The target is an HxlR family transcriptional regulator from Gammaproteobacteria.

Target sequence: MANSKARRAENNLEKESSRAECGDMQSCPVTTAIDVIGGKWKVIILYQLRGKTLRFGELKRSIPRITQKMLTHQLRELEADKLITRHVYAEVPPKVEYTSTDLAERLNPALDLLCEWGSEYQKAHQD

Starting binder: MTFEEFEDALDRMMDRTIERASDAELERLKSDAAFERLLRRFLRRIGIPATKDEIDDIFFLTWLSFDRKIDAELARRRA

The two are predicted to dock like this:
């Protein structure tokens, strides 16, 4: 009984501390998330890879305005941040596939909320 | 042909292309279309048919190295 109360109180303090730091601090966790997935392309790429394994060309076709060079850069950065895994099959010609990591999949609920907000924004600004 | 032999042949083709090209040709080779045409010509020359997806995978695997080699060569020519 007492241990459960202490653990709940401790968890609440940790949550409150994180919110206070996020609002006032350069190392705010929201700022970290923006630094990692910021920009147009990374969120879109992660959205396409949800529950999928895709080839480079499949990703490119799903994001029609991205250039091959830009997609290459974005995938390299996502791999370095451990949000995707690259698989190179040593055949001739070679085959390359991408999957999202567990870390990236934990982001999916936030991406869903961003998508919902974006849809509401579009409706409010229909032309 | 093994994957290692393919990589070696591709590397040699890229090196020879950079060595022979003018500065203007090197700048043009930085475009997606020009590099893809170079890869397609290479594959035809060595007799290996490839789908669009296979060519795109080769593009992904090689473009960063190729781009950096071009920049290094241009810098060397201007030193």

Every structure and outcome here comes from computation, not from an assay.

## Candidate 1: positions 30 and 57

Editing the binder from K to R at position 30 and D to E at position 57 is predicted to weaken binding. R30 loses the lysine's backbone hydrogen bond to target K69. E57 keeps the salt bridge with target R55 but gives up contact with K95 and a hydrogen bond to the V96 backbone, perhaps because it is too long. Either edit could be responsible, and the starting design remains the incumbent.

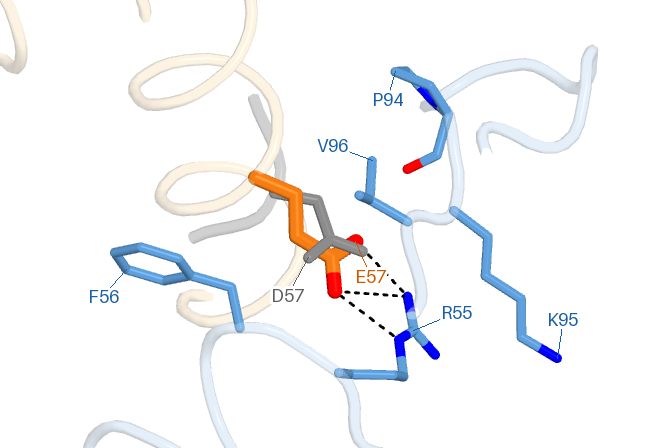
D to E at position 57, with the old side chain gray, the new one orange, and target residues including R55, K95 and V96 blue. Dashes in these pictures mark polar contacts in a single prediction; only those that persist from model to model count as bonds in the text.

## Candidate 2: positions 6 and 59

The pairing of F to I at position 6 with F to Y at position 59 is disfavored by the calculation. The smaller I6 reaches target V92 but no longer P94. Y59 keeps target Q68 and adds contact with F56 and a hydrogen bond to the K69 backbone. These mixed changes do not reveal which edit hurts, and neither is kept.

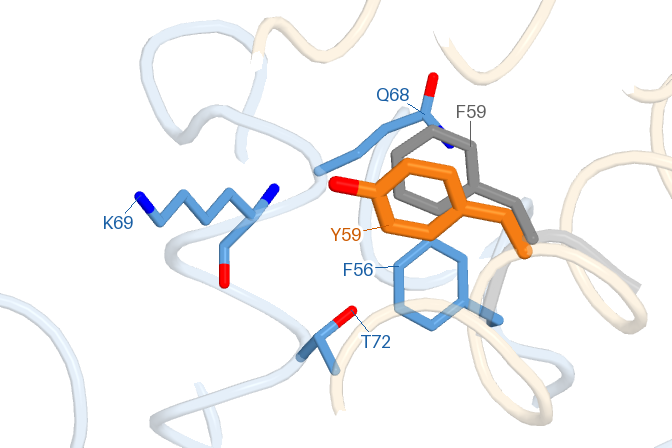
F to Y at position 59, beside target F56, Q68 and K69.

## Candidate 3: positions 6 and 64

With F to L at position 6 and L to I at position 64, the design is predicted to bind more tightly. L6 also loses target P94, so that contact appears dispensable. I64 adds target H73 to T72 and R76, suggesting that its branching suits this helix surface. The credit cannot be divided, and both edits enter the incumbent.

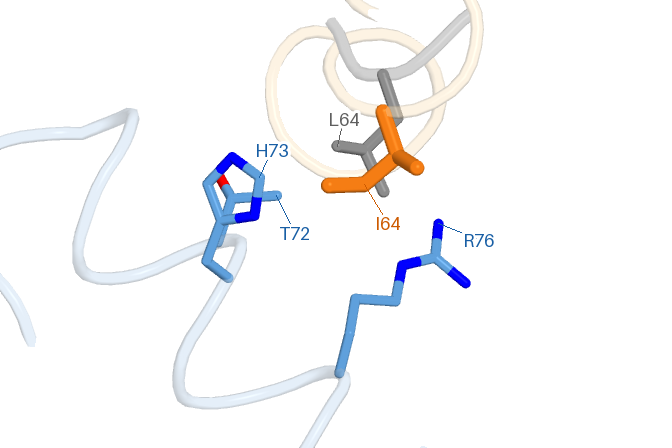
L to I at position 64, beside target T72, H73 and R76.

## Candidate 4: position 67

The edit D to E at position 67 strengthens the modelled interaction and is carried forward. The aspartate has no stable partner, whereas glutamate hydrogen-bonds to target H73. The charge is unchanged, so the extra methylene probably supplies the necessary reach.

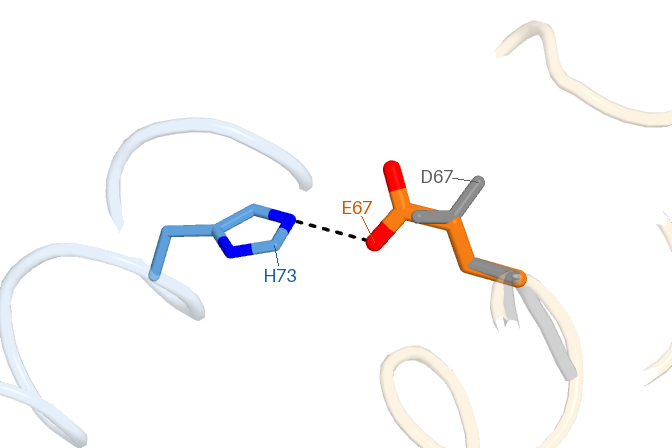
D to E at position 67, beside target H73.

## Candidate 5: positions 2 and 53

Together, T to P at position 2 and D to L at position 53 are predicted to be deleterious and are dropped. Binder position 2 only grazes target V92 either way. L53 lies against target R55 and G57 but cannot replace the aspartate's salt bridge with R61, a plausible cause that is not tested alone.

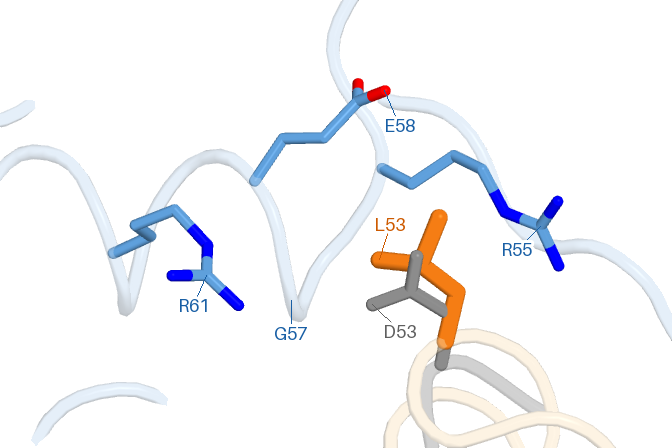
D to L at position 53, near target R55, G57 and R61.

## Candidate 6: positions 59 and 64

After F to P at position 59 and I to Q at position 64, predicted binding is much weaker, so the incumbent stands. P59 retains target Q68 but loses K69, and proline may distort the binder's fourth helix, which supplies most of the interface. Q64 exchanges packing against target T72 and H73 for contact and a hydrogen bond with R76. Both edits may contribute.

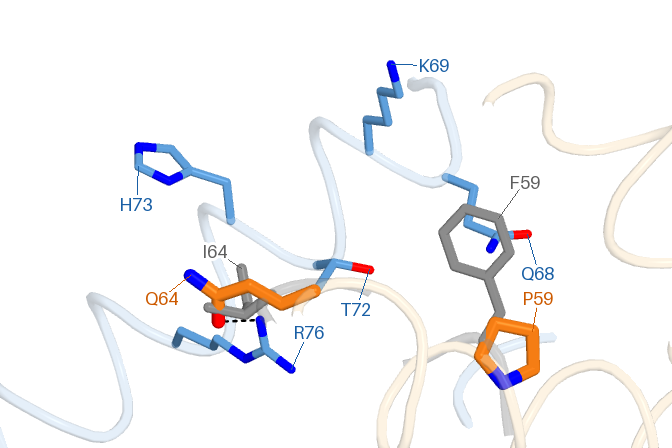
F to P at position 59 and I to Q at position 64, with target Q68, K69, T72, H73 and R76.

## Candidate 7: positions 61 and 67

The calculation strongly disfavors L to F at position 61 combined with E to D at position 67, and neither is kept. F61 adds target V88 to P94 and V96, while neighboring binder F60 loses target L75. D67 reverses an earlier gain, giving up the hydrogen bond to target H73.

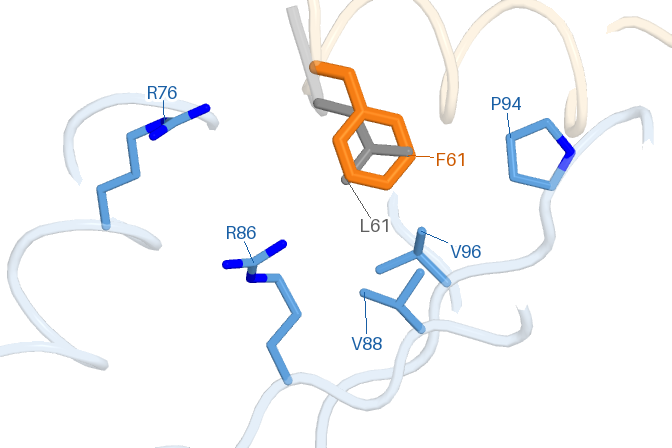
L to F at position 61, near target V88, P94 and V96.

## Candidate 8: position 61

On its own, L to F at position 61 makes the modelled interaction much weaker and is rejected. The ring again touches target V88, P94 and V96, but binder F60 now loses V96. The site may be too tight for phenylalanine, and this edit could account for much of the previous result.

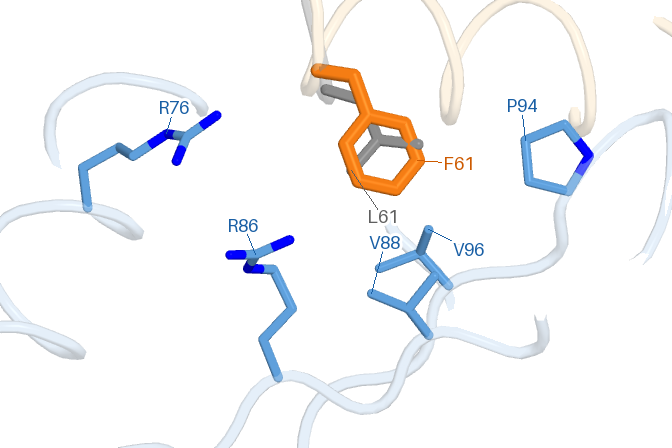
L to F at position 61, with target R76, R86, V88, P94 and V96.

## Candidate 9: positions 3 and 54

Combining F to I at position 3 with E to L at position 54 is predicted to be highly deleterious. In the incumbent, which is retained, F3 rests on target V88, A90 and P94, and E54 on target P93. The edited binder cannot be placed reliably, so its contacts are unknown and the cause is uncertain.

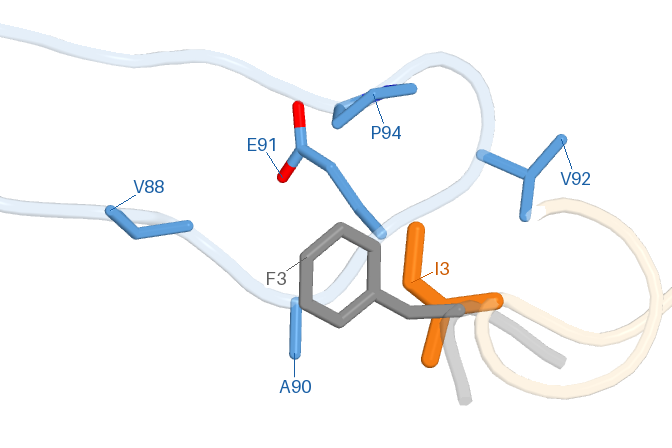
F to I at position 3, with target V88, A90 and P94.

## Candidate 10: position 58

With I to R at position 58, the design is predicted to bind far more weakly and is set aside. Both side chains touch target P94, and the only loss is between binder F3 and target V88. The contacts explain little, though a long, charged side chain may be costly against this nonpolar patch.

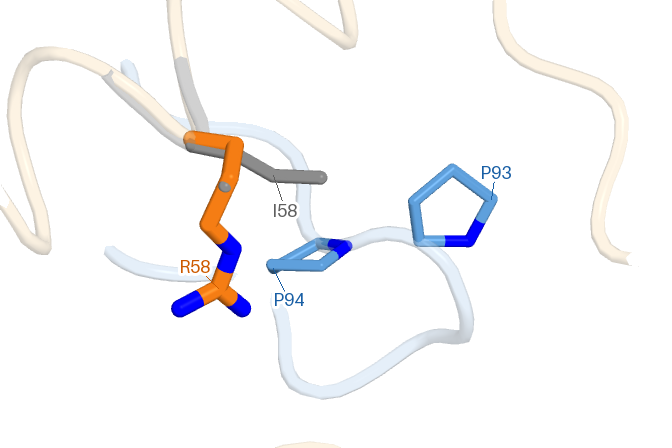
I to R at position 58, beside target P93 and P94.

## Candidate 11: position 67

Changing E to N at position 67 weakens predicted binding, so glutamate stays. Asparagine loses the hydrogen bond to target H73 and finds no lasting replacement. Like aspartate, it is probably too short to span the gap.

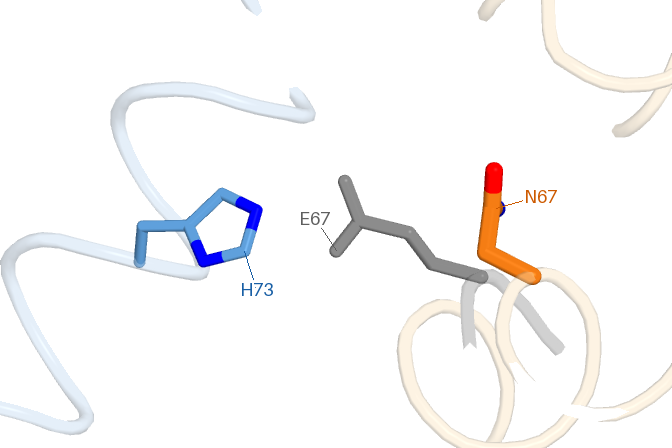
E to N at position 67, near target H73.

## Candidate 12: position 2

The edit T to S at position 2 is predicted to be neutral and is not adopted. Either residue merely brushes target V92 from a binder loop, so threonine's methyl group seems to contribute little.

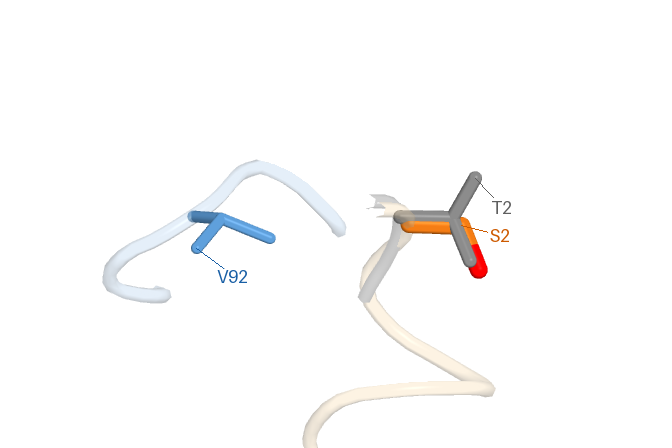
T to S at position 2, near target V92.

## Candidate 13: positions 49 and 54

P to K at position 49 and E to R at position 54 jointly weaken the modelled interaction and are discarded. Binder position 49 stays at the fringe of target P93. R54 gains a salt bridge with target E91 and a hydrogen bond to the P93 backbone, but brings positive charge close to R55. Binder D53 and D57 both lose packing against that target arginine, so repulsion may outweigh the gains, although removing the proline could also matter.

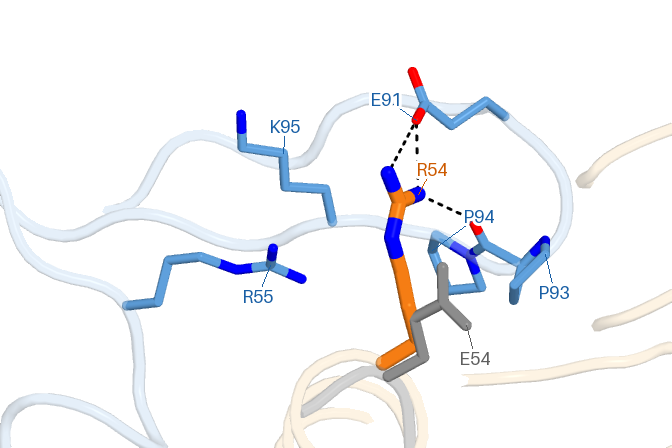
E to R at position 54, among target R55, E91 and P93.

## Candidate 14: position 64

The edit I to Y at position 64 is disfavored by the calculation, and isoleucine stays. Tyrosine keeps target H73 but loses T72, which glutamine also fails to hold. A compact aliphatic side chain seems to fit this surface better.

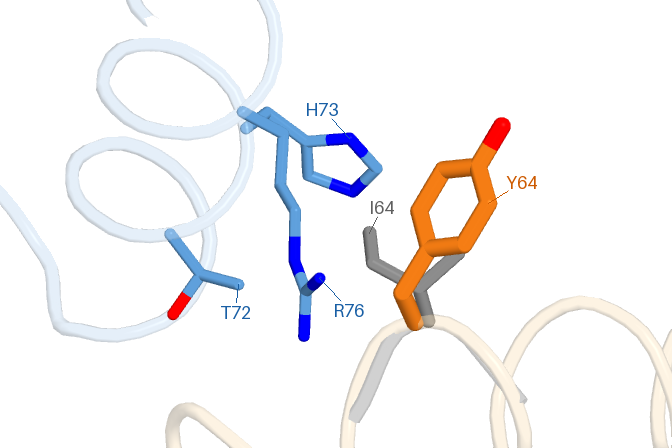
I to Y at position 64, beside target T72, H73 and R76.

## Candidate 15: position 60

Changing F to H at position 60 leaves predicted binding about the same, and the incumbent stands. Histidine retains packing against target F56, T72, L75, V96 and Y98, loses R76 and R86, and adds hydrogen bonds to T72 and Y98. The polar gains may offset the lost contacts.

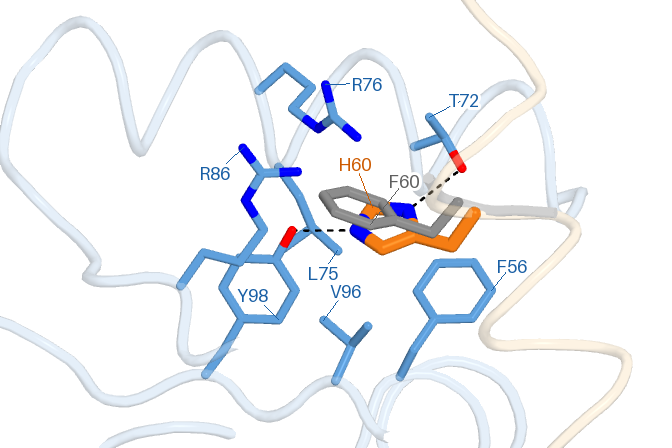
F to H at position 60, among target F56, T72, R76 and Y98.

## Candidate 16: position 60

The edit F to D at position 60 is predicted to be beneficial and joins the incumbent. Aspartate gives up most of the ring's packing, keeping target F56 and the backbone hydrogen bond to R76. Like histidine, it hydrogen-bonds to target T72 and Y98, but it also forms a salt bridge with R76. That charge pairing probably separates it from histidine.

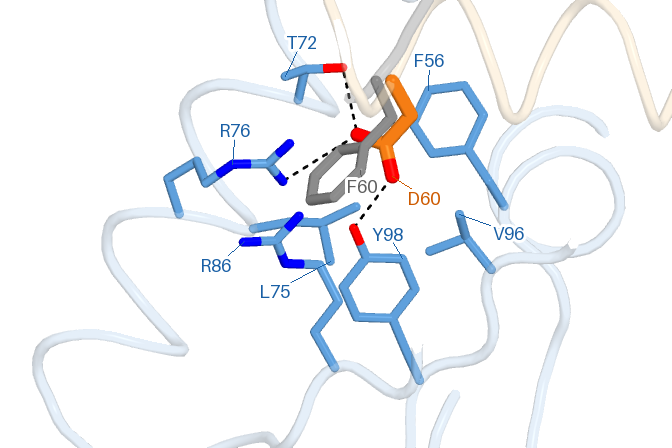
F to D at position 60, among target F56, T72, R76 and Y98.

## Candidate 17: positions 63 and 78

Together, W to A at position 63 and R to A at position 78 are predicted to be neutral and are not adopted. A63 loses the tryptophan's packing against target K69 and T72, while binder position 78 has no persistent contact in either form. Despite its size, the tryptophan appears to add little.

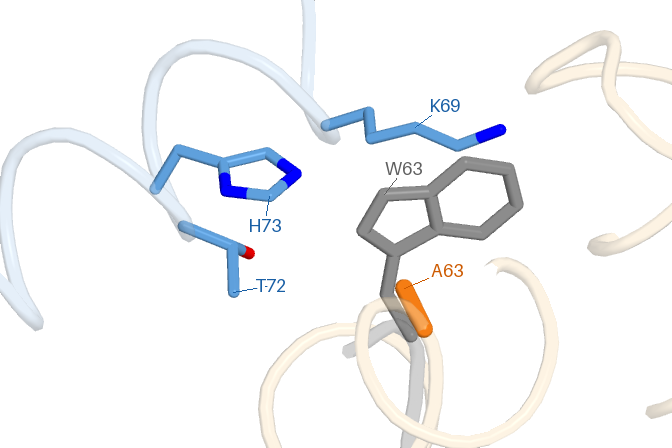
W to A at position 63, near target K69, T72 and H73.

## The resulting design and what the predictions favor

Candidate 16 is the best design and is predicted to bind far more tightly than the start. It carries F to L at position 6, F to D at position 60, L to I at position 64 and D to E at position 67.

Final binder: MTFEELEDALDRMMDRTIERASDAELERLKSDAAFERLLRRFLRRIGIPATKDEIDDIFDLTWISFERKIDAELARRRA

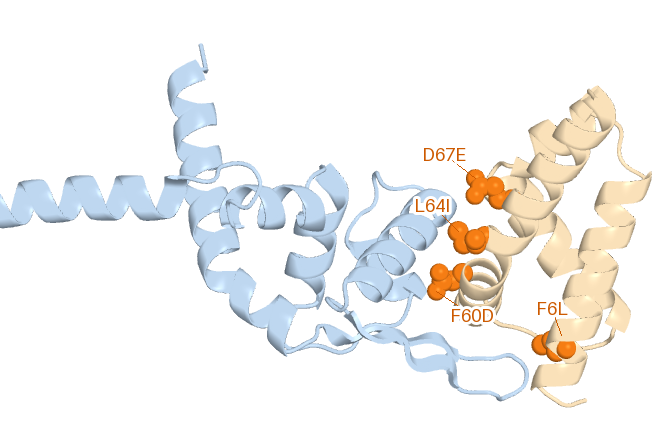
The final complex, with the target pale blue, the binder pale orange and the side chains that differ from the start as orange spheres.

The predictions favor a fourth helix that offers acidic side chains to the target's basic and polar residues. Binder D53 pairs with target R61, D57 with target R55, D60 with target R76, T72 and Y98, and E67 with target H73. Single edits support aspartate at position 60 and the reach of glutamate at position 67, while the case for D53 and D57 rests on paired edits.

Between these acids, the predictions favor medium-sized aliphatic residues: I58 against target P94, L61 against target V88, P94 and V96, and I64 against target T72 and H73. Binder F3, L6 and I48 cover the target's nonpolar loop around V92, whereas binder positions 2, 63 and 78 appear tolerant.

The clearest predicted liabilities are arginine at position 58 and phenylalanine at 61, followed by tyrosine at 64 and a shorter side chain at 67. Proline at 59, arginine at 54, and replacing F3 and E54 together also look best avoided, though each is seen only in a pair of edits.